# Mutating a nanobody against an HhH-GPD family repair protein

The target is an HhH-GPD family base excision repair protein from Actinomycetes, possibly a single domain of it.

Target sequence: MLLALLRAGISGLTTQEEVHCRDNTYFIDIALPALKIAIEFDGRVKYGNTVEEVHDSVEAQQRRQRRLEVEGWLVIRIRWSDLRHMDEVVAQIRAAIRSRLGR

Starting nanobody: QVQLQESGGGLVQAGGSLRLSCAASERTFSSYVLGWYRQAPGKEREFVATILISGKLNYADSVKGRFTISRDNAKNTVYLQMNSLKPEDTAVYYCAAIRLRNLLLVYYWGQGTQVTVSS

The predicted pose of the binder on its target:
Amino acid sequence: MLLALLRAGISGLTTQEEVHCRDNTYFIDIALPALKIAIEFDGRVKYGNTVEEVHDSVEAQQRRQRRLEVEGWLVIRIRWSDLRHMDEVVAQIRAAIRSRLGR
Amino acid sequence: QVQLQESGGGLVQAGGSLRLSCAASERTFSSYVLGWYRQAPGKEREFVATILISGKLNYADSVKGRFTISRDNAKNTVYLQMNSLKPEDTAVYYCAAIRLRNLLLVYYWGQGTQVTVSS
Repeated sequence: MLLALLRAGISGLTTQEEVHCRDNTYFIDIALPALKIAIEFDGRVKYGNTVEEVHDSVEAQQRRQRRLEVEGWLVIRIRWSDLRHMDEVVAQIRAAIRSRLGR
Repeated sequence: QVQLQESGGGLVQAGGSLRLSCAASERTFSSYVLGWYRQAPGKEREFVATILISGKLNYADSVKGRFTISRDNAKNTVYLQMNSLKPEDTAVYYCAAIRLRNLLLVYYWGQGTQVTVSS
């Protein structure tokens, strides 16, 4: 994913961007800190095998997103299935960039 | 092309303050996200602060509460007020102008100004 974004002319990306929230520290997978855009990959290779484990994972993900949004981040989640359509992923990220630049 | 010129760097003791200035060669506030990056020896250049075109301010977590970015439209200048300076803040500070040109996210840089914080 990172290489595809760089090839699309999306520069200034960081990895494992540290964000201190009130109760937790989060590390953003791929970020544009100057524009406060967070790009989160949520395609898990290893996840829980029970309904309870899957539910807890989803709930933790939603809490993480809300915490980042309180800190001013625009959060984009990229699913495993979205990687088959990288042109659409790039278009979504460019739309977020345009929104932060104010057109 | 926009041209950027930083000034105000220097040597300061820990706990001290400095104010950096960045003069732009053209009117920038309606067309560019303006900000500051820094690069310490042996490290990658990192984000410090920006002013979005809307006027919204963003800060790196490590500088929140200590640094303040501002602008003066009449002087076409952006500032970084750095308070409660720490040795970890020692770096070359770069002014940046950011815009989307066509489909490319483009960064324009000044030459940098050295900030050294001694303990």

All structures and binding outcomes here are computed, and none is measured in an assay. Numbering is sequential along each chain and follows no antibody scheme.

The site has three main parts. The target's loop from Gly9 to Gly12 meets CDR3. Its Pro33 to Lys36 stretch meets CDR1, CDR2 and framework residue Phe47. Its helix from Arg94 to Leu101, which mixes arginines with hydrophobic residues, touches all three CDRs. In addition, binder Asp61 hydrogen bonds to the backbone of target His20, and binder Lys64 forms a salt bridge with target Glu71.

Every mutation is in the binder, and each candidate is compared with its parent, the best design so far.

## Leu52Tyr and Tyr107Trp

Carrying Leu52Tyr and Tyr107Trp, the binder is predicted to attach far less firmly. In the parent, Leu52 grazes target Ala34, Leu35 and Arg100, while Tyr107 lies against target Ser11 and Gly12 and hydrogen bonds to the Ser11 backbone. Either larger ring might fit poorly, but the candidate has no reliable pose to check.

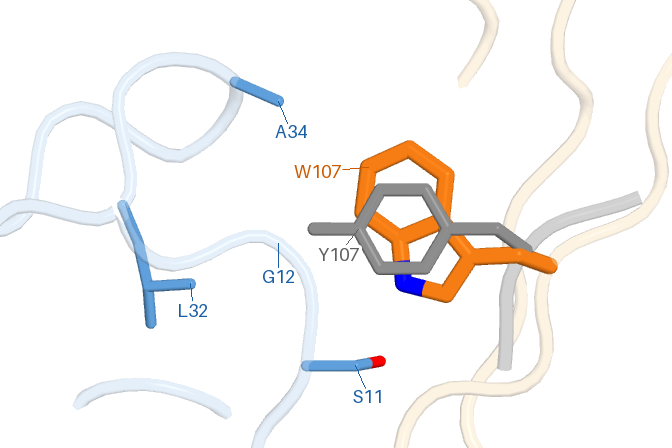
Tyr107Trp laid onto the parent's pose, with the old side chain gray, the new one orange and target Ser11, Gly12, Leu32 and Ala34 blue. Only one of the repeated predictions is pictured each time, with dashes for its possible hydrogen bonds; the text follows the consensus of the predictions, so the two can differ.

## Leu105Asp

The predicted outcome of Leu105Asp is a large loss of binding. The Leu105 backbone hydrogen bonds to target Gly9 and Ser11. Aspartate could in principle keep those bonds, so the likelier problem is a charge near hydrophobic target Leu32, Leu35 and Ile97.

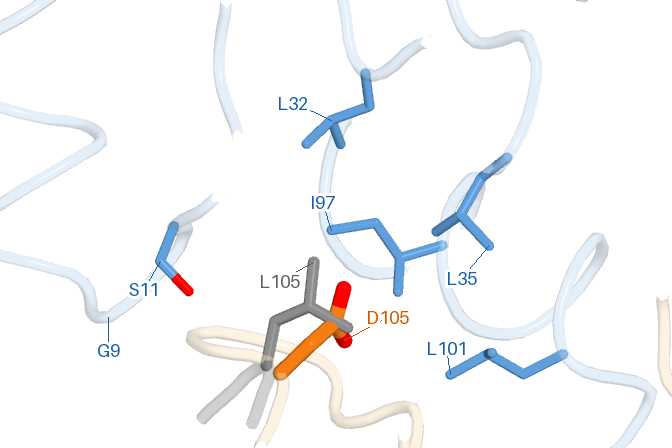
Leu105Asp on the parent's pose, with target Gly9, Ser11, Leu32, Leu35 and Ile97.

## Leu105Gln

Leu105Gln is computed to be strongly unfavorable for binding. Glutamine is uncharged, so charge alone cannot explain both results at this position. Leucine's hydrophobic side chain probably helps seat its backbone against the target loop.

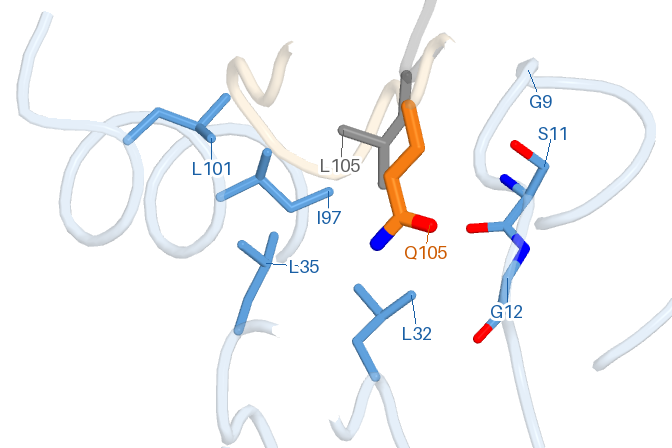
Leu105Gln on the parent's pose, with target Gly9, Ser11, Leu32, Leu35 and Ile97.

## Leu100His and Leu104Phe

Leu100His with Leu104Phe leaves a much weaker predicted binder. The parent's Leu100 rests against target Arg98, and its Leu104 against target Gly9. Flat, rigid rings may suit these spots less well than leucine, though the two effects cannot be separated.

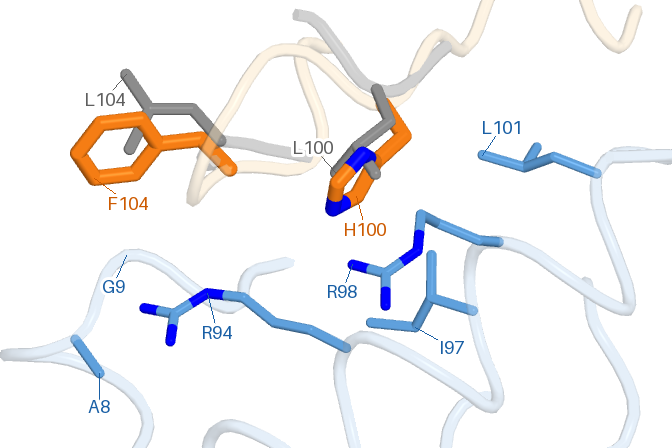
Leu100His and Leu104Phe, with target Gly9, Arg94, Ile97 and Arg98.

## Tyr59Phe and Leu104Gly

The prediction places Tyr59Phe with Leu104Gly far below the parent. Tyr59 only brushes target Lys36. Glycine at 104 removes the side chain next to target Gly9 and may loosen CDR3, but the lost tyrosine hydroxyl could also matter.

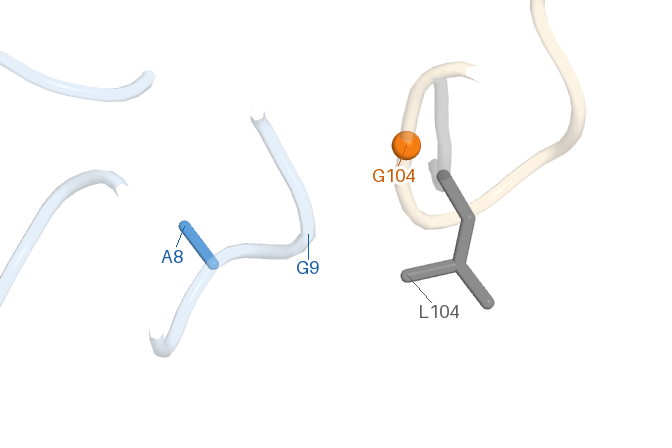
Leu104Gly beside target Ala8 and Gly9.

## Thr50Val and Leu52Thr

With Thr50Val and Leu52Thr, the binder is expected to hold far less firmly. Thr50 touches target Ala34 and hydrogen bonds to its backbone. Valine has a similar shape but no hydroxyl, while threonine at 52 offers less hydrophobic surface. Either could account for the drop.

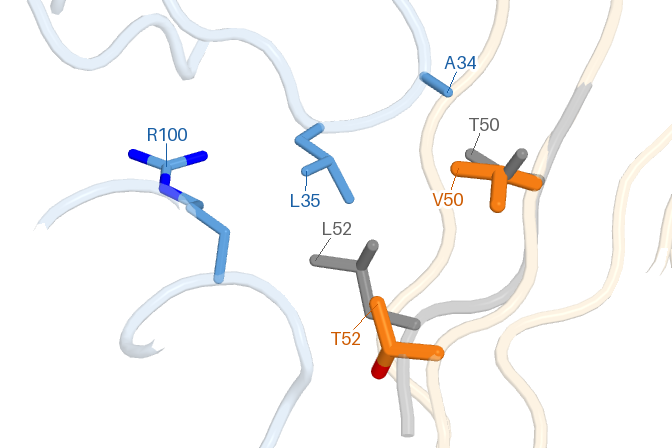
Thr50Val and Leu52Thr, with target Ala34, Leu35 and Arg100.

## Leu100Asp

The modelled outcome of Leu100Asp is a large loss of binding. An acid near target Arg98 looks attractive, but target Ile97 and Leu101 are also close. The position seems to need nonpolar contact that a short carboxylate cannot supply.

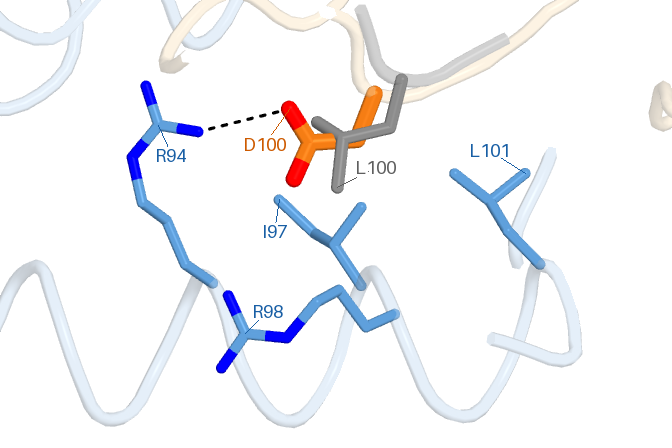
Leu100Asp, with target Arg94, Ile97, Arg98 and Leu101.

## Val33Ile and Tyr107Arg

Val33Ile with Tyr107Arg is predicted to be very unfavorable. Binder Val33 sits against target Leu35 and Leu101, where isoleucine may be crowded. Arginine at 107 also gives up the ring covering target Ser11 and Gly12, so neither mutation can be singled out.

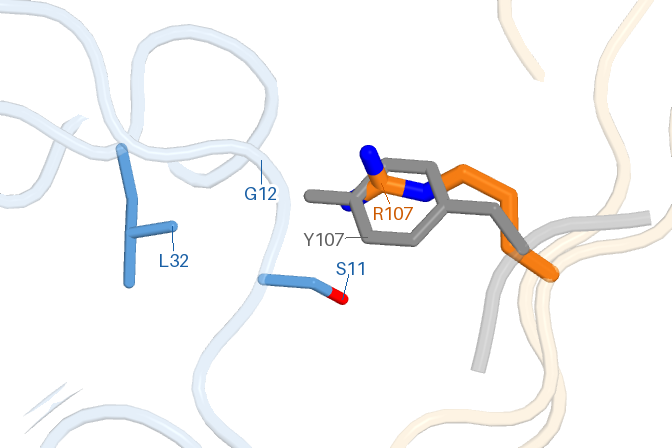
Tyr107Arg on the parent's pose, with target Ser11, Gly12 and Leu32.

## Asn58Glu

Asn58Glu leaves the nanobody a far weaker binder in the prediction. Asn58 leans on target Lys36, so you might expect glutamate to form a salt bridge. No dependable pose emerges, however, and the parent's contact does not explain why.

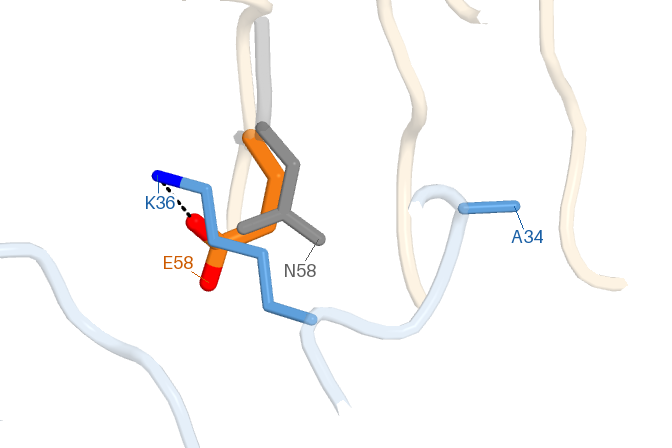
Asn58Glu beside target Ala34 and Lys36.

## Leu52Asn

Leu52Asn ranks far below the parent in computed binding. Although Leu52 only skims target Ala34, Leu35 and Arg100, this single mutation suggests that its hydrophobic character matters, either to the interface or to the shape of CDR2.

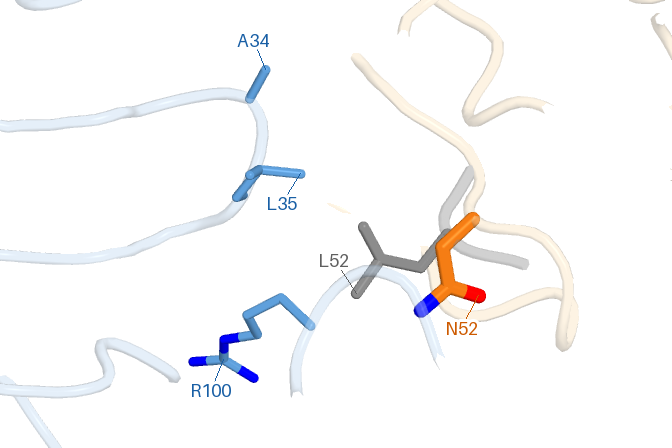
Leu52Asn on the parent's pose, with target Ala34, Leu35 and Arg100.

## Val33Gly and Ile98Glu

Carrying Val33Gly and Ile98Glu, the binder is predicted to attach much more loosely. Glycine removes the side chain that meets target Leu35 and Leu101. Glutamate puts a charge where binder Ile98 lightly touches target Ala34 and Leu101. Both plausibly disturb the same hydrophobic patch.

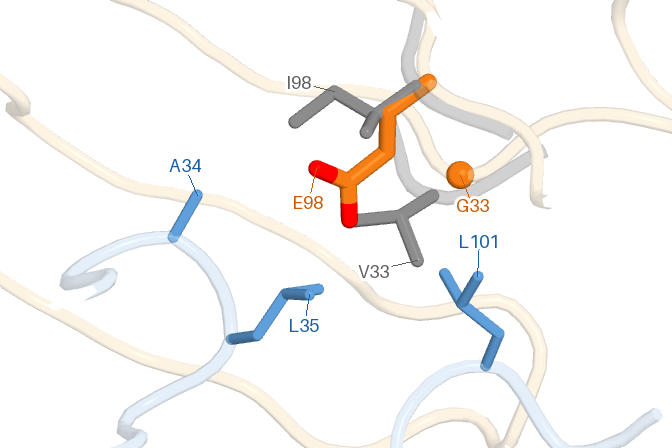
Val33Gly and Ile98Glu on the parent's pose, with target Ala34, Leu35 and Leu101.

## Asn58Ala

The predicted outcome of Asn58Ala is a loss of binding, milder than with glutamate. Alanine has less to lay against target Lys36. Since both replacements fall short, asparagine's size and neutral amide may be what suits this spot.

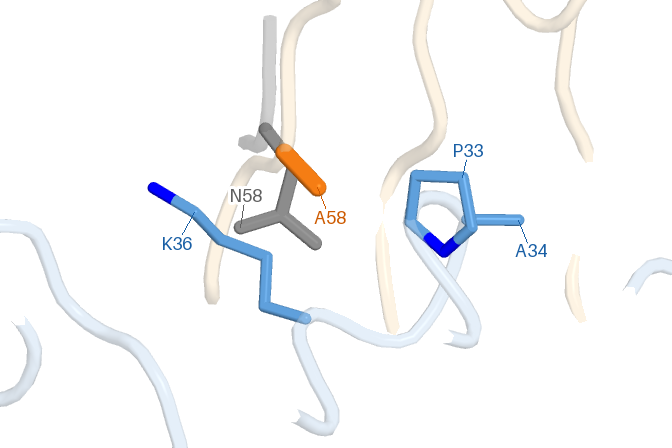
Asn58Ala, with target Pro33, Ala34 and Lys36.

## Leu103Asp and Tyr107Phe

Leu103Asp with Tyr107Phe is about neutral for predicted binding, so the starting design remains the parent. Asp103 keeps leucine's contact with target Arg94, hydrogen bonds to it through the binder backbone and adds a salt bridge to target Arg98. Phe107 still covers target Ser11 and Gly12 but loses the hydrogen bond, and binder Ile53 loses its packing against target Leu101. The gains and losses may cancel.

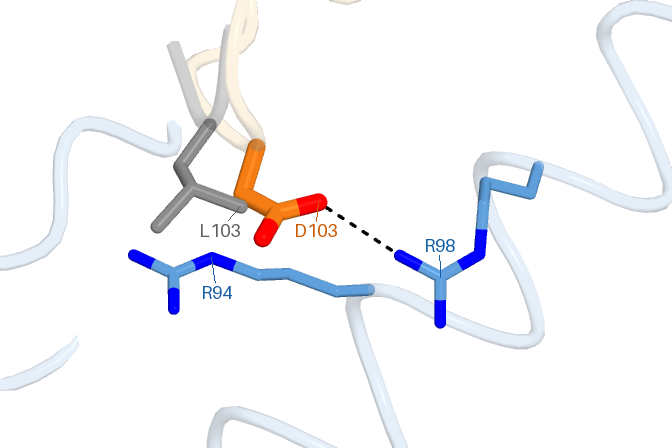
Leu103Asp beside target Arg94 and Arg98.

## Leu52Asp and Tyr59Asp

Leu52Asp and Tyr59Asp leave a far weaker modelled binder. The parent residues lightly touch target Arg100 and Lys36, respectively, yet acids bring no net benefit. Losing hydrophobic surface at 52 would fit the Leu52Asn result, though Tyr59Asp may contribute.

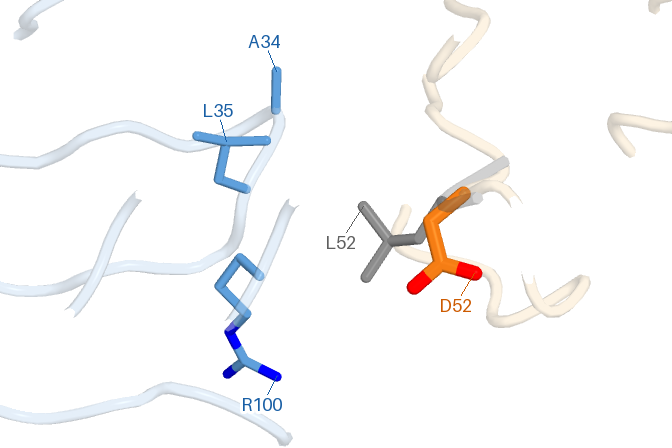
Leu52Asp on the parent's pose, with target Ala34, Leu35 and Arg100.

## Tyr59Asn and Tyr107Asp

The prediction puts Tyr59Asn with Tyr107Asp far below the parent. Two aromatic rings go at once. Aspartate is probably too short to reproduce tyrosine's contacts with target Ser11 and Gly12, but its share of the loss is unknown.

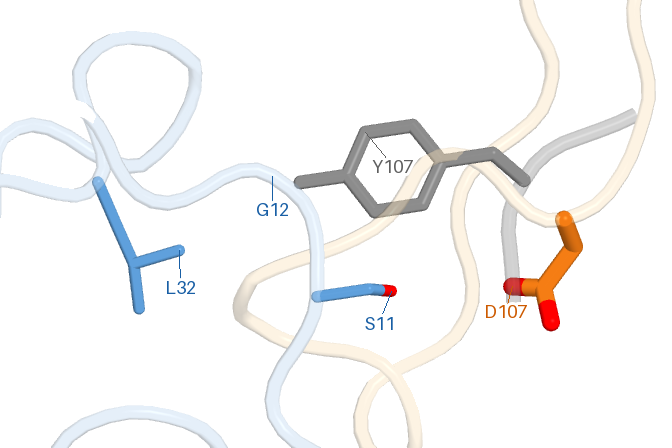
Tyr107Asp on the parent's pose, with target Ser11, Gly12 and Leu32.

## Leu100Met

Carrying Leu100Met, the binder is expected to attach more firmly, and this candidate becomes the parent. Where leucine rests on target Arg98, methionine reaches target Arg94 and Ile97. The backbone of binder Asn102 also gains a hydrogen bond to target Arg98. A flexible, nonpolar chain seems to follow this helix better than branched leucine or charged aspartate.

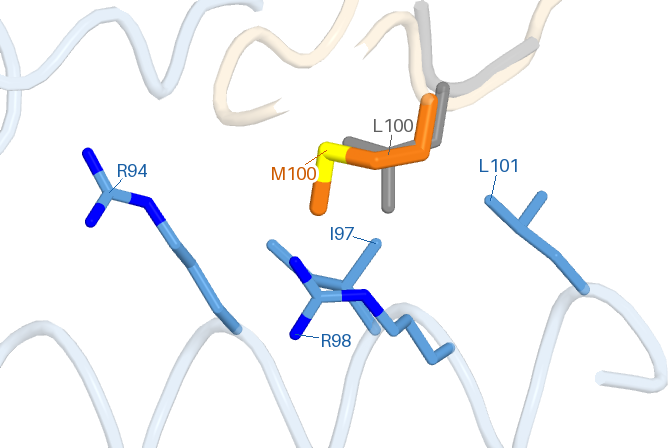
Leu100Met, with target Arg94, Ile97, Arg98 and Leu101.

## Leu103Asp and Leu104Arg

The computed outcome of Leu103Asp with Leu104Arg is a gain in binding, and both are carried forward. Asp103 keeps this parent's packing and backbone hydrogen bond with target Arg94 and adds a salt bridge to target Arg98, which loses its bond to binder Asn102. Arg104 rests on target Gly9 just as leucine does. The salt bridge is a plausible cause, but Leu103Asp is never tested alone.

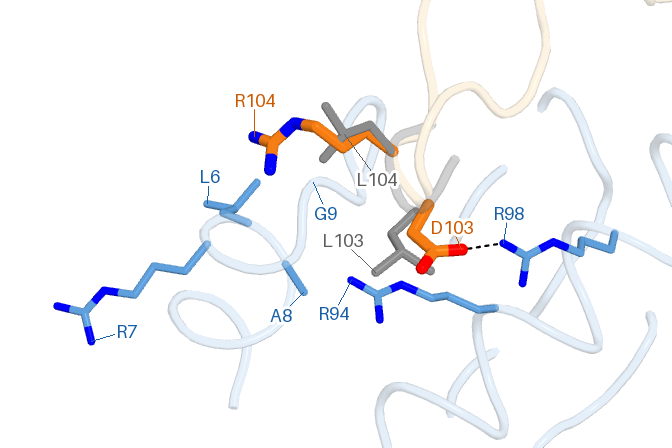
Leu103Asp and Leu104Arg, with target Leu6 to Gly9, Arg94 and Arg98.

## Leu52Phe and Ile53Arg

Leu52Phe with Ile53Arg is favorable for predicted binding, and both are kept. Phe52 presses against target Leu35 and Arg100, which leucine only grazes, and binder Asn58 gains a hydrogen bond to the target Pro33 backbone. Arg53 trades a faint contact with target Leu101 for a place near target Arg103, a like-charge pairing that does not explain the gain.

Better packing at 52 is the likelier reason, though it is not isolated. Ring size there is evidently tolerated, so the earlier Leu52Tyr candidate may suffer from its hydroxyl or from the accompanying Tyr107Trp.

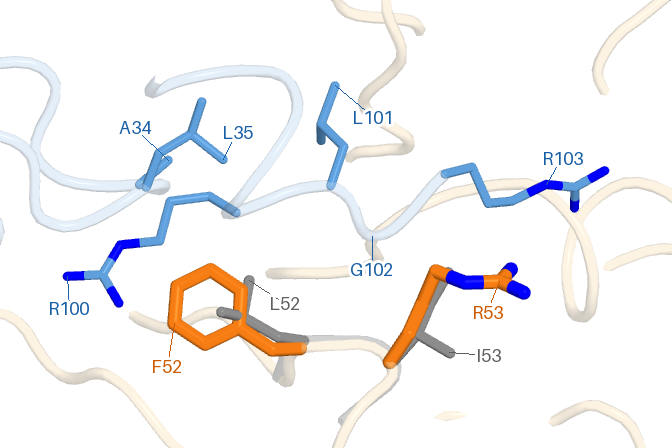
Leu52Phe and Ile53Arg, with target Leu35, Arg100, Leu101 and Arg103.

## The best design and what the target favors

The best design carries Leu52Phe, Ile53Arg, Leu100Met, Leu103Asp and Leu104Arg. It is predicted to bind far better than the start, with a confidently modelled interface.

Final sequence: QVQLQESGGGLVQAGGSLRLSCAASERTFSSYVLGWYRQAPGKEREFVATIFRSGKLNYADSVKGRFTISRDNAKNTVYLQMNSLKPEDTAVYYCAAIRMRNDRLVYYWGQGTQVTVSS

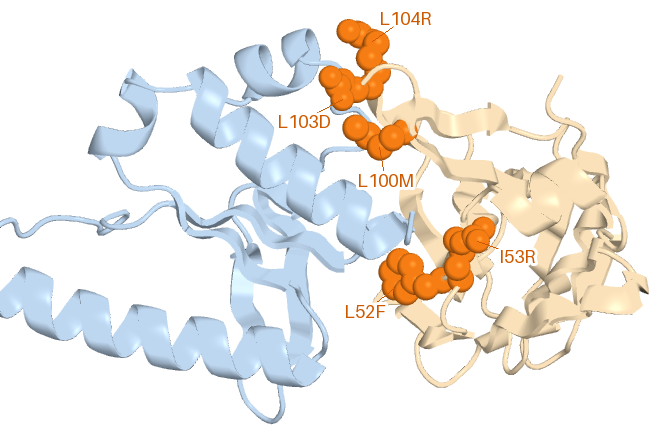
The whole final complex, with the target pale blue, the binder pale orange and side chains that differ from the start as orange spheres.

The predictions favor a hydrophobic center. Binder Met100 lies along the target helix, Phe52 meets target Leu35 and Arg100, and Leu105 contacts target Leu32, Leu35 and Ile97 while its backbone bonds to the target loop. Binder Val33 touches target Leu101, and framework Tyr37 and Phe47 cover target Ala34.

Around that center, they favor keeping the small, neutral Thr50 and Asn58, which hydrogen bond to the target backbone, and a tyrosine-sized ring at binder position 107. An acid fits at binder position 103, where it pairs with target Arg98. Arginines at 53 and 104 are accepted, though neither is shown to help on its own.

The predictions argue against polar or acidic replacements at binder positions 52, 100 and 105, and against adding an acid simply because a target lysine or arginine is nearby, as with Asn58Glu and Leu100Asp. None of the lower-ranked candidates has a reliable pose, so the reasons for those losses remain inferences from the parent's structure.